# Shaping a minibinder against a fasciclin domain

Our target was a fasciclin domain-containing protein from Sphingomonadaceae, possibly a single domain of it. Its binding site consisted mostly of loops.

Target sequence: MRKLITALAASALALSACASDENTAGNEVAEQDGSLANAIGADSQFGRAMAAAGLDGILNGPAPYTLIVPSDEAFAAVPDGTLPDAGTEEGKEALGAILSNHILPGTILSDDIKKAANANGGSVSLPTLGEATLEANLDGDSMTLSAGGAAASVTEADSRYDEGVVHRVDAVLL

Starting minibinder, 69 residues: RYPSFEELVEKYGEEFKEEFEEMVEIYKKDQDAFIKKVQEMFKYAFEKGSPELLEYYAYLVDAFWREVL

Co-folded model of the target and the binder:
């Protein structure tokens, strides 16, 4: 089964070098070449958490997803003991449940969210792959997202990749 | 880039279109029911470990975002 994954892993190592060279600095494009997995990066806290929970495989498939990606600083701000330890099956499953609230099916651009929120009094509820509903709220030009807990502000929206979109936020959706 | 709605119907058949239209009807009646339905679809596909079903549902919802939202 996993000859494709192995080949992609070898290509990912080459792609990490190519991705840094292929990024055109004089062309400030929100769209980027490559997979959602490359967009996150294996060394980021979100990427490590996705791999630890066994969710990194979803990022390598052809299915279109929208990822809500907290920064490494956002992860560092999470109180000790809040994120489950993937070293146990219970912790891995619980971590996966949290991370699944950061994955939306299909590609949803910030303009799509704003349109829906404006039609609904300034907020809109969106499905996640987890059990939480993602609540998006508009405040002027700002957008906040929450999965039933504290809100996170969108810091960079609409980073497009071959099969999906990334919206970066300043807090983990807990 | 992403396939058009017509390309998705060609790939998956008329069943794709019928399920899309059913999803629109659910949304019109109750937006919370729509959210729950989407989440149940993905929970089922993930539990089955079916990349094909995940892809199918992801495109179904993607078409919904593009055509309805």
């Amino acid at each position: 089964m996993r000859k494709l994954i192995t080949a992609l892993a070898a290509s990912a190592l080459a792609l990490s070098a190519c991705a840094s060279d292929e990024n055109t600095a004089g062309n400030e494009v929100a769209e980027q070449d490559g997979s959602l997995a490359n967009a996150i990066g294996a060394d980021s806290q979100f990427g490590r958490a996705m791999a630890a929970a066994g969710l990194d495989g979803i990022l390598n498939g052809p299915a279109p997803y929208t990822l809500i990606v907290p920064s490494d600083e956002a992860f560092a701000a999470v109180p000790d003991g809040t994120l489950p330890d993937a070293g146990t099956e219970e912790g891995k499953e619980a971590l996966g449940a949290i991370l699944s609230n950061h994955i939306l099916p299909g590609t949803i651009l910030s303009d799509d969210i704003k349109k829906a929120a404006n039609a609904n009094g300034g907020s809109v509820s969106l499905p996640t792959l987890g059990e939480a509903t993602l609540e998006a709220n508009l405040d002027g030009d700002s957008m906040t997202l929450s999965a039933g807990g504290a809100a996170a502000s969108v810091t960079e929206a609409d980073s497009r990749y071959d099969e999906g979109v990334v919206h970066r936020v300043d807090a983990v959706l807990l | 880039r992403y396939p058009s709605f017509e390309e998705l119907v060609e790939k998956y058949g008329e069943e794709f279109k019928e399920e899309f239209e059913e999803m629109v009807e659910i949304y019109k009646k109750d937006q919370d029911a729509f959210i729950k339905k989407v989440q149940e679809m993905f929970k089922y596909a993930f539990e089955k470990g079916s990349p094909e079903l995940l892809e199918y549902y992801a495109y179904l919802v993607d078409a919904f975002w593009r055509e309805v939202l």

The site centered on three target stretches: P62 to Y65, P105 to I108, and S125 to T133. Every structure and change in binding you will meet here was predicted, and none was measured. At each step, a script mutated the best design so far, which we will call the working design.

## Step 1: R1H + I35E + Q39R + D62E

Binder R1 lay near target R160. On helix 3, I35 covered target S125 to P127 and T133, and Q39 hydrogen-bonded to target backbone. On helix 4, D62 bonded to target T107.

The predicted effect was strongly negative. E62 kept the T107 bonds, but E35 traded its packing for a bond to T133, and R39 only grazed the target. Loosening helix 3 probably contributed, though no mutation was isolated.

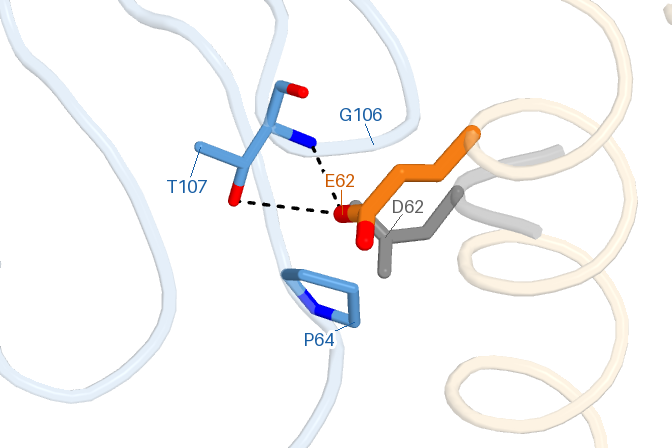
D62E beside target P64, G106 and T107, with the old side chain gray, the new one orange and target residues blue. Here and below, any dashes link polar atoms that lie close in one sampled model; the text counts only contacts that most of the models share.

## Step 2: E19Q

Binder E19, on helix 2, had no lasting target contact. Predicted affinity was essentially unchanged. Q19 found no partner either, suggesting this charge mattered little, and we kept the starting design.

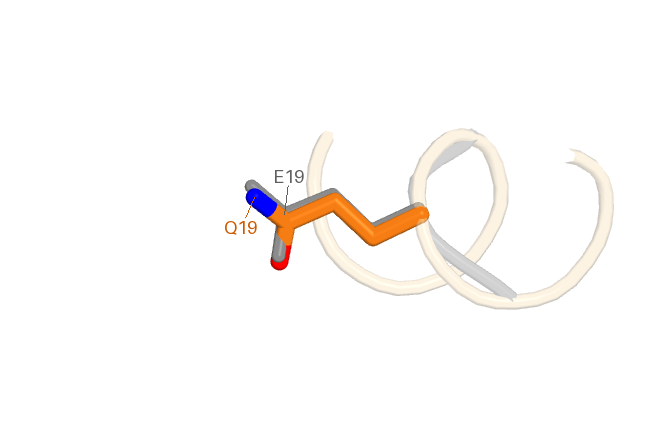
E19Q, with the old binder overlaid on the new pose and no target residue close enough to draw.

## Step 3: F42G + K43R + L54Y + E55R

Binder F42 rested on target P105 and L129, and E55 on target P62 and A63. Binder K43 and L54 made only glancing contacts.

This variant came out level in the prediction and was set aside. In a shifted pose, R43 formed a salt bridge with target E131, R55 bonded to target backbone, and Y54 met target L55, I58, Y65 and L129. These gains may have offset the lost phenylalanine ring.

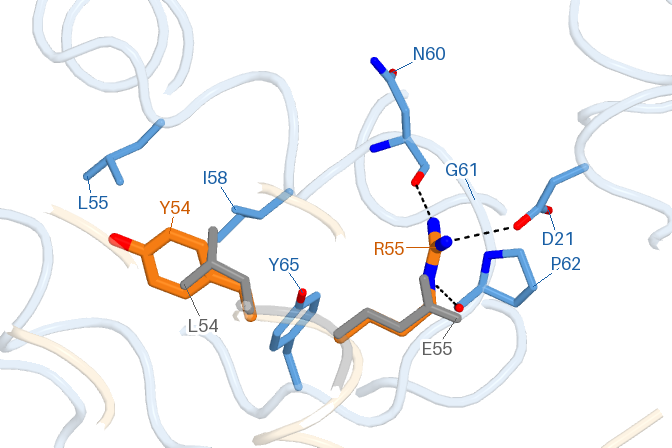
E55R and L54Y, overlaid near target L55, I58, N60, P62 and Y65.

## Step 4: R1Q

At the binder's N-terminus, R1 held a positive charge near another, target R160. Predicted affinity increased, and this became the working design. The pose shifted and Q1 made no stable contact, so the likely benefit was relief from repulsion.

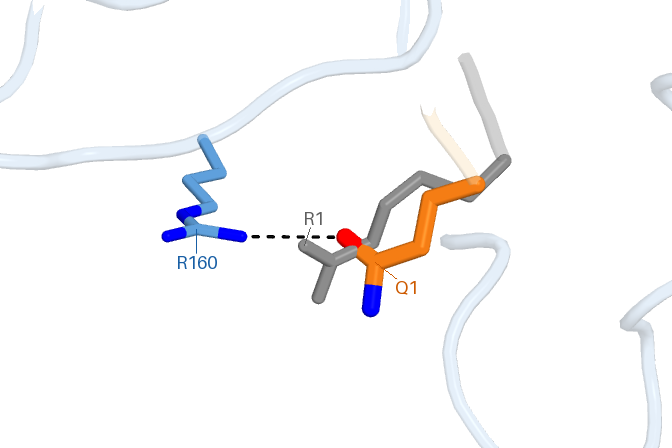
R1Q, overlaid near target R160.

## Step 5: Y2N + E55D + Y56K

Binder Y2, in the terminal loop, touched target T107 and R160. On helix 4, E55 met target P62 and A63, and Y56 met target L8.

The combination was computed to be favorable, and we carried it forward. D55 kept its partners, while N2 and K56 largely let go. The binder resettled, bringing its F46 against target L55 and bonding its Y59 to the target P62 backbone. That fit may have outweighed bonds lost at target T107.

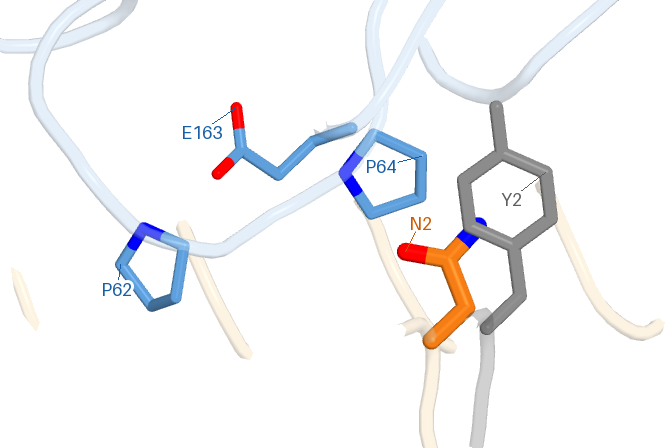
Y2N, overlaid near target P62, P64 and E163.

## Step 6: V38I + Q39R + F42L + D55E

Binder V38 touched target P127, and Q39 bonded to the target A132 backbone. F42 lay against target P105 and L129, and D55 against target P62 and A63.

The variant came out far behind in the prediction. Yet I38, L42 and E55 kept the same partners, and R39 exchanged its bond for a salt bridge and backbone bond with target E131. The contacts did not readily explain the loss.

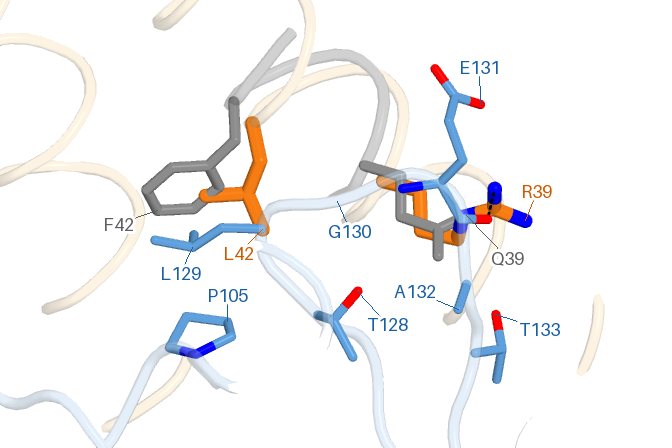
Q39R and F42L beside target P105, L129, E131 and A132.

## Step 7: V61T

Binder V61, on helix 4, leaned against target P105. The predicted effect was neutral, so valine stayed. Threonine kept the contact, probably because its branched shape is so similar.

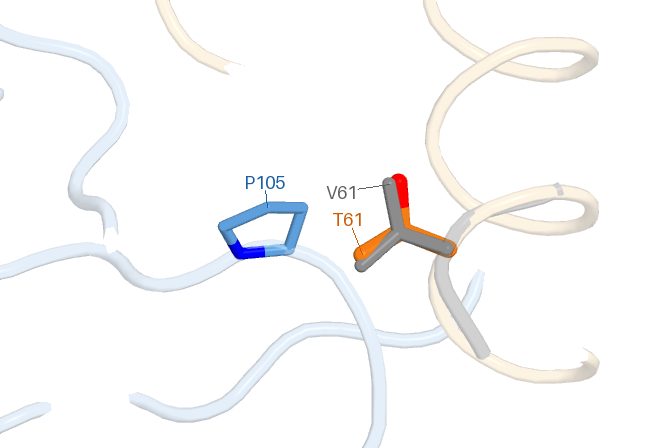
V61T beside target P105.

## Step 8: I35V + Y59F + V61T

Binder I35 touched target S125, P127 and T133, Y59 bonded to the target P62 backbone, and V61 met target P105.

Predicted affinity held steady, and the working design stood. V35 still covered its patch. F59 lost the bond but stayed against target A63 and P64, suggesting that preserved packing was enough here.

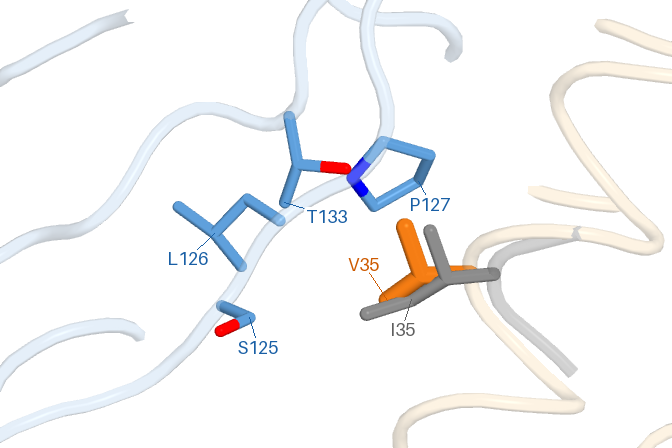
I35V beside target S125, L126, P127 and T133.

## Step 9: F46L + L54E + D55F + A58S

Binder F46, on helix 3, nestled against target L55, I58 and L129. On helix 4, D55 met target P62 and A63, while A58 touched target Y65 and L54 skimmed it.

The set was computed to be highly unfavorable. The pose moved, L46 mostly withdrew, and F55 reached target P64. E54 and S58 hydrogen-bonded to target Y65 and P64, respectively, but perhaps did not repay the cost of bringing polar groups onto a largely nonpolar surface.

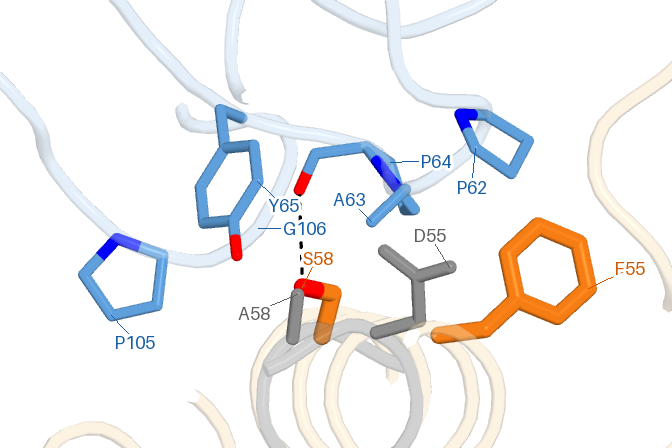
A58S and D55F beside target P62, A63, P64 and Y65.

## Step 10: F20Y + V38Y + F42Y + E67A

Binder V38 sat on target P127, and F42 on target P105 and L129. Binder F20 and E67 had no regular target partners.

Predicted affinity decreased sharply. Y38 lost P127 and Y42 lost P105, while the other two remained unengaged. The larger, more polar tyrosines probably fitted poorly against these prolines.

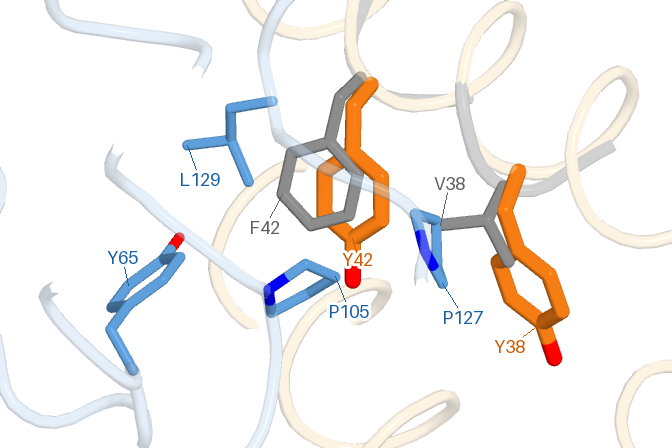
F42Y and V38Y beside target Y65, P105, P127 and L129.

## Step 11: N2Y + P3Y + M23L + F64V

Binder N2 brushed target P62, P64 and E163. Its neighbor P3, M23 on helix 2 and F64 on helix 4 made no sustained target contact.

This variant came out ahead in the prediction and became the working design. None of the new residues held the target, but binder Q1 gained a backbone bond with target P62, and binder I35 reached target L126. The benefit was presumably indirect, perhaps through a rearranged terminus or helix packing.

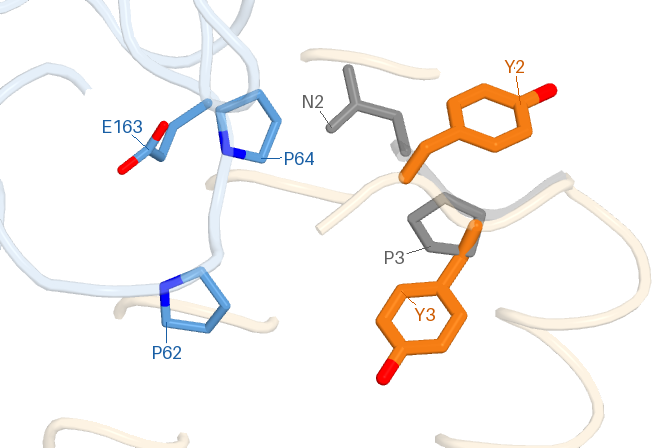
N2Y and P3Y, with target P62, P64 and E163.

## Step 12: F46L

Binder F46 lay against target L55 and L129. The mutation was computed to be neutral and was not kept. Leucine only skimmed those residues, so the ring seemed dispensable, and the loss in step 9 probably involved the other mutations.

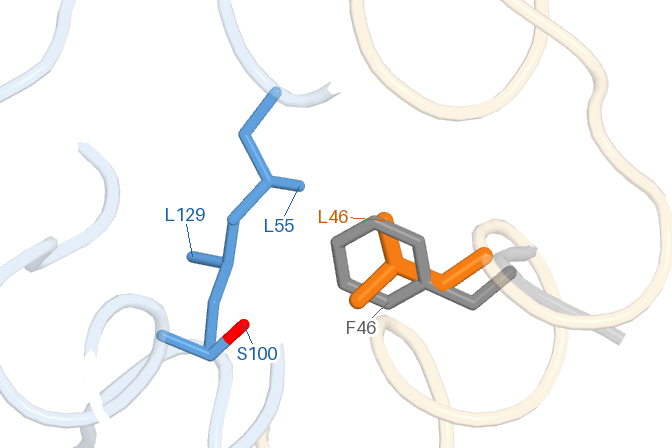
F46L beside target L55, S100 and L129.

## Step 13: R66Q

Binder R66, late in helix 4, just reached target T107. Predicted affinity hardly moved, and arginine stayed. Q66 gave up the contact, which had probably contributed little.

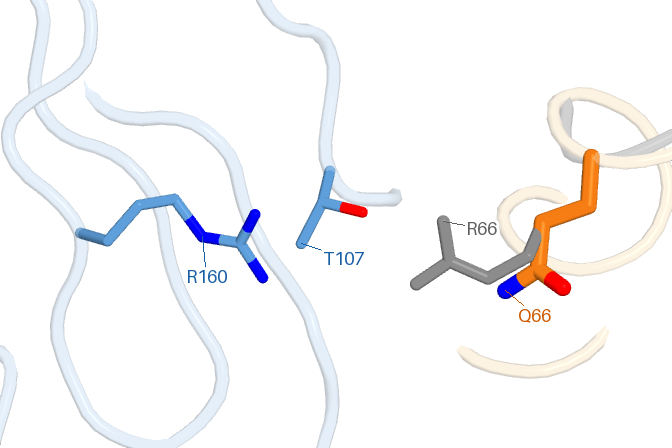
R66Q, with target T107 and R160.

## Step 14: I35Y

Binder I35 spanned target S125, L126, P127 and T133. The predicted effect was negative. Tyrosine bonded to the S125 backbone but lost L126 and T133, suggesting that a compact aliphatic side chain suited this patch better than a long ring.

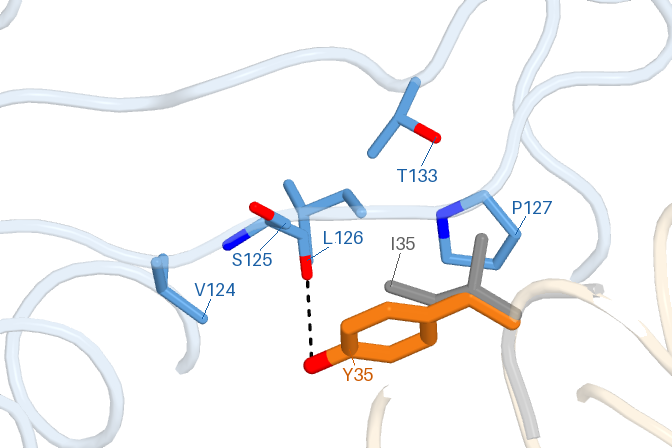
I35Y beside target V124 to P127 and T133.

## Step 15: F34W + I35P + V38W + Y59E

Binder I35, V38 and, faintly, F34 converged on target P127, while binder Y59 lay along target P62 to P64.

The prediction put this variant far behind. Both tryptophans touched P127, but P35 nearly disengaged and E59 retained only P64. Proline may have distorted helix 3, although added bulk or the lost tyrosine could also have hurt.

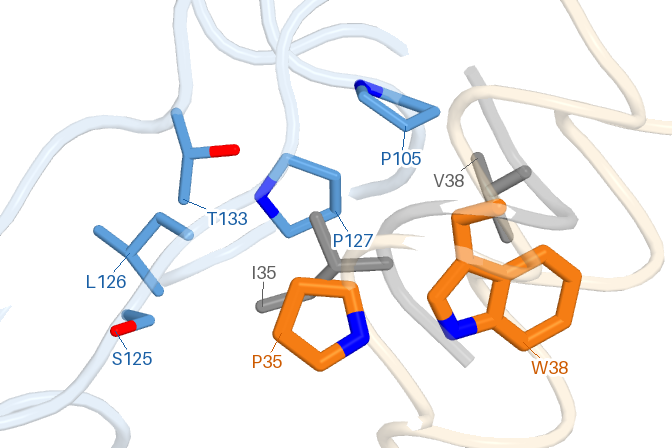
I35P and V38W beside target P105, S125 to P127 and T133.

## Step 16: I35L + Y59I + D62Y

Binder I35 covered the patch around target P127. Binder Y59 and D62 bonded to the target backbone at P62 and T107, respectively.

Predicted affinity decreased greatly. L35 kept its partners, but both backbone bonds vanished, the pose shifted, and binder Q1 released target P62. Isoleucine has no hydroxyl to offer, and tyrosine was probably too large to stand in for aspartate.

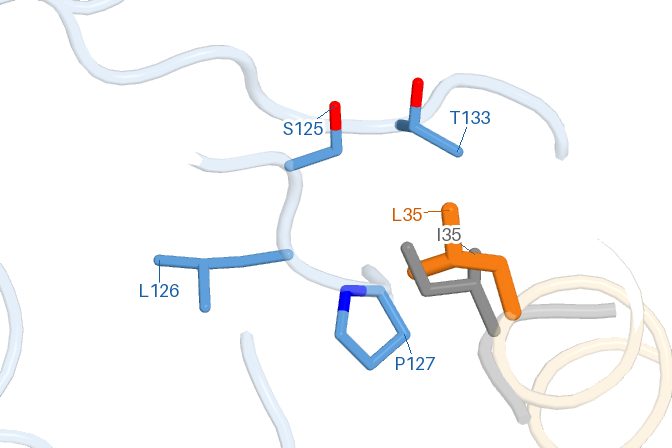
I35L beside target S125, L126, P127 and T133.

## R1Q + P3Y + M23L + E55D + Y56K + F64V

The best design was the one from step 11, with position 2 back at tyrosine. It came out far ahead of the start in the prediction, and its interface was modelled with confidence.

Final sequence: QYYSFEELVEKYGEEFKEEFEELVEIYKKDQDAFIKKVQEMFKYAFEKGSPELLDKYAYLVDAVWREVL

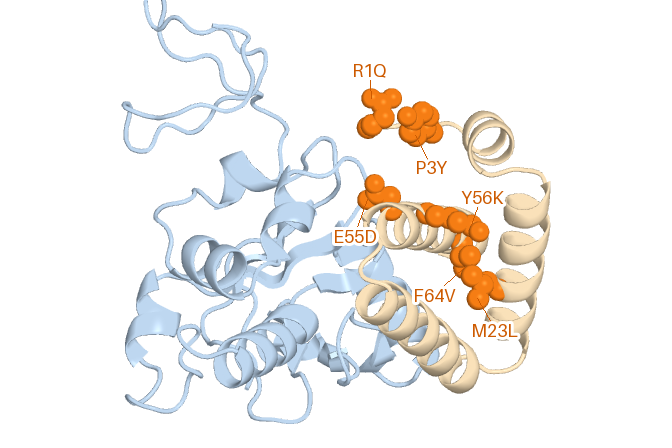
The final complex, with the target pale blue, the binder pale orange and side chains that differ from the start as orange spheres.

So what did this target want? On binder helix 3, the predictions favored compact nonpolar residues at 35 and 38 against target P127, glutamine at 39 for the target backbone from G130 to A132, and phenylalanine at 42 over target P105 and L129. On helix 4, they favored an aromatic ring at 59 over target A63 and P64, a small branched residue at 61, and aspartate at 62 for the target T107 backbone. Binder W65 bridged target P105, I108 and P127 but was never varied. Many of these preferences rested on grouped mutations and remain tentative.

The predictions argued most directly against arginine at binder position 1, near target R160, and tyrosine at binder position 35. Less directly, they disfavored charge or proline at 35, large rings at 38 or 62, and arginine at 39.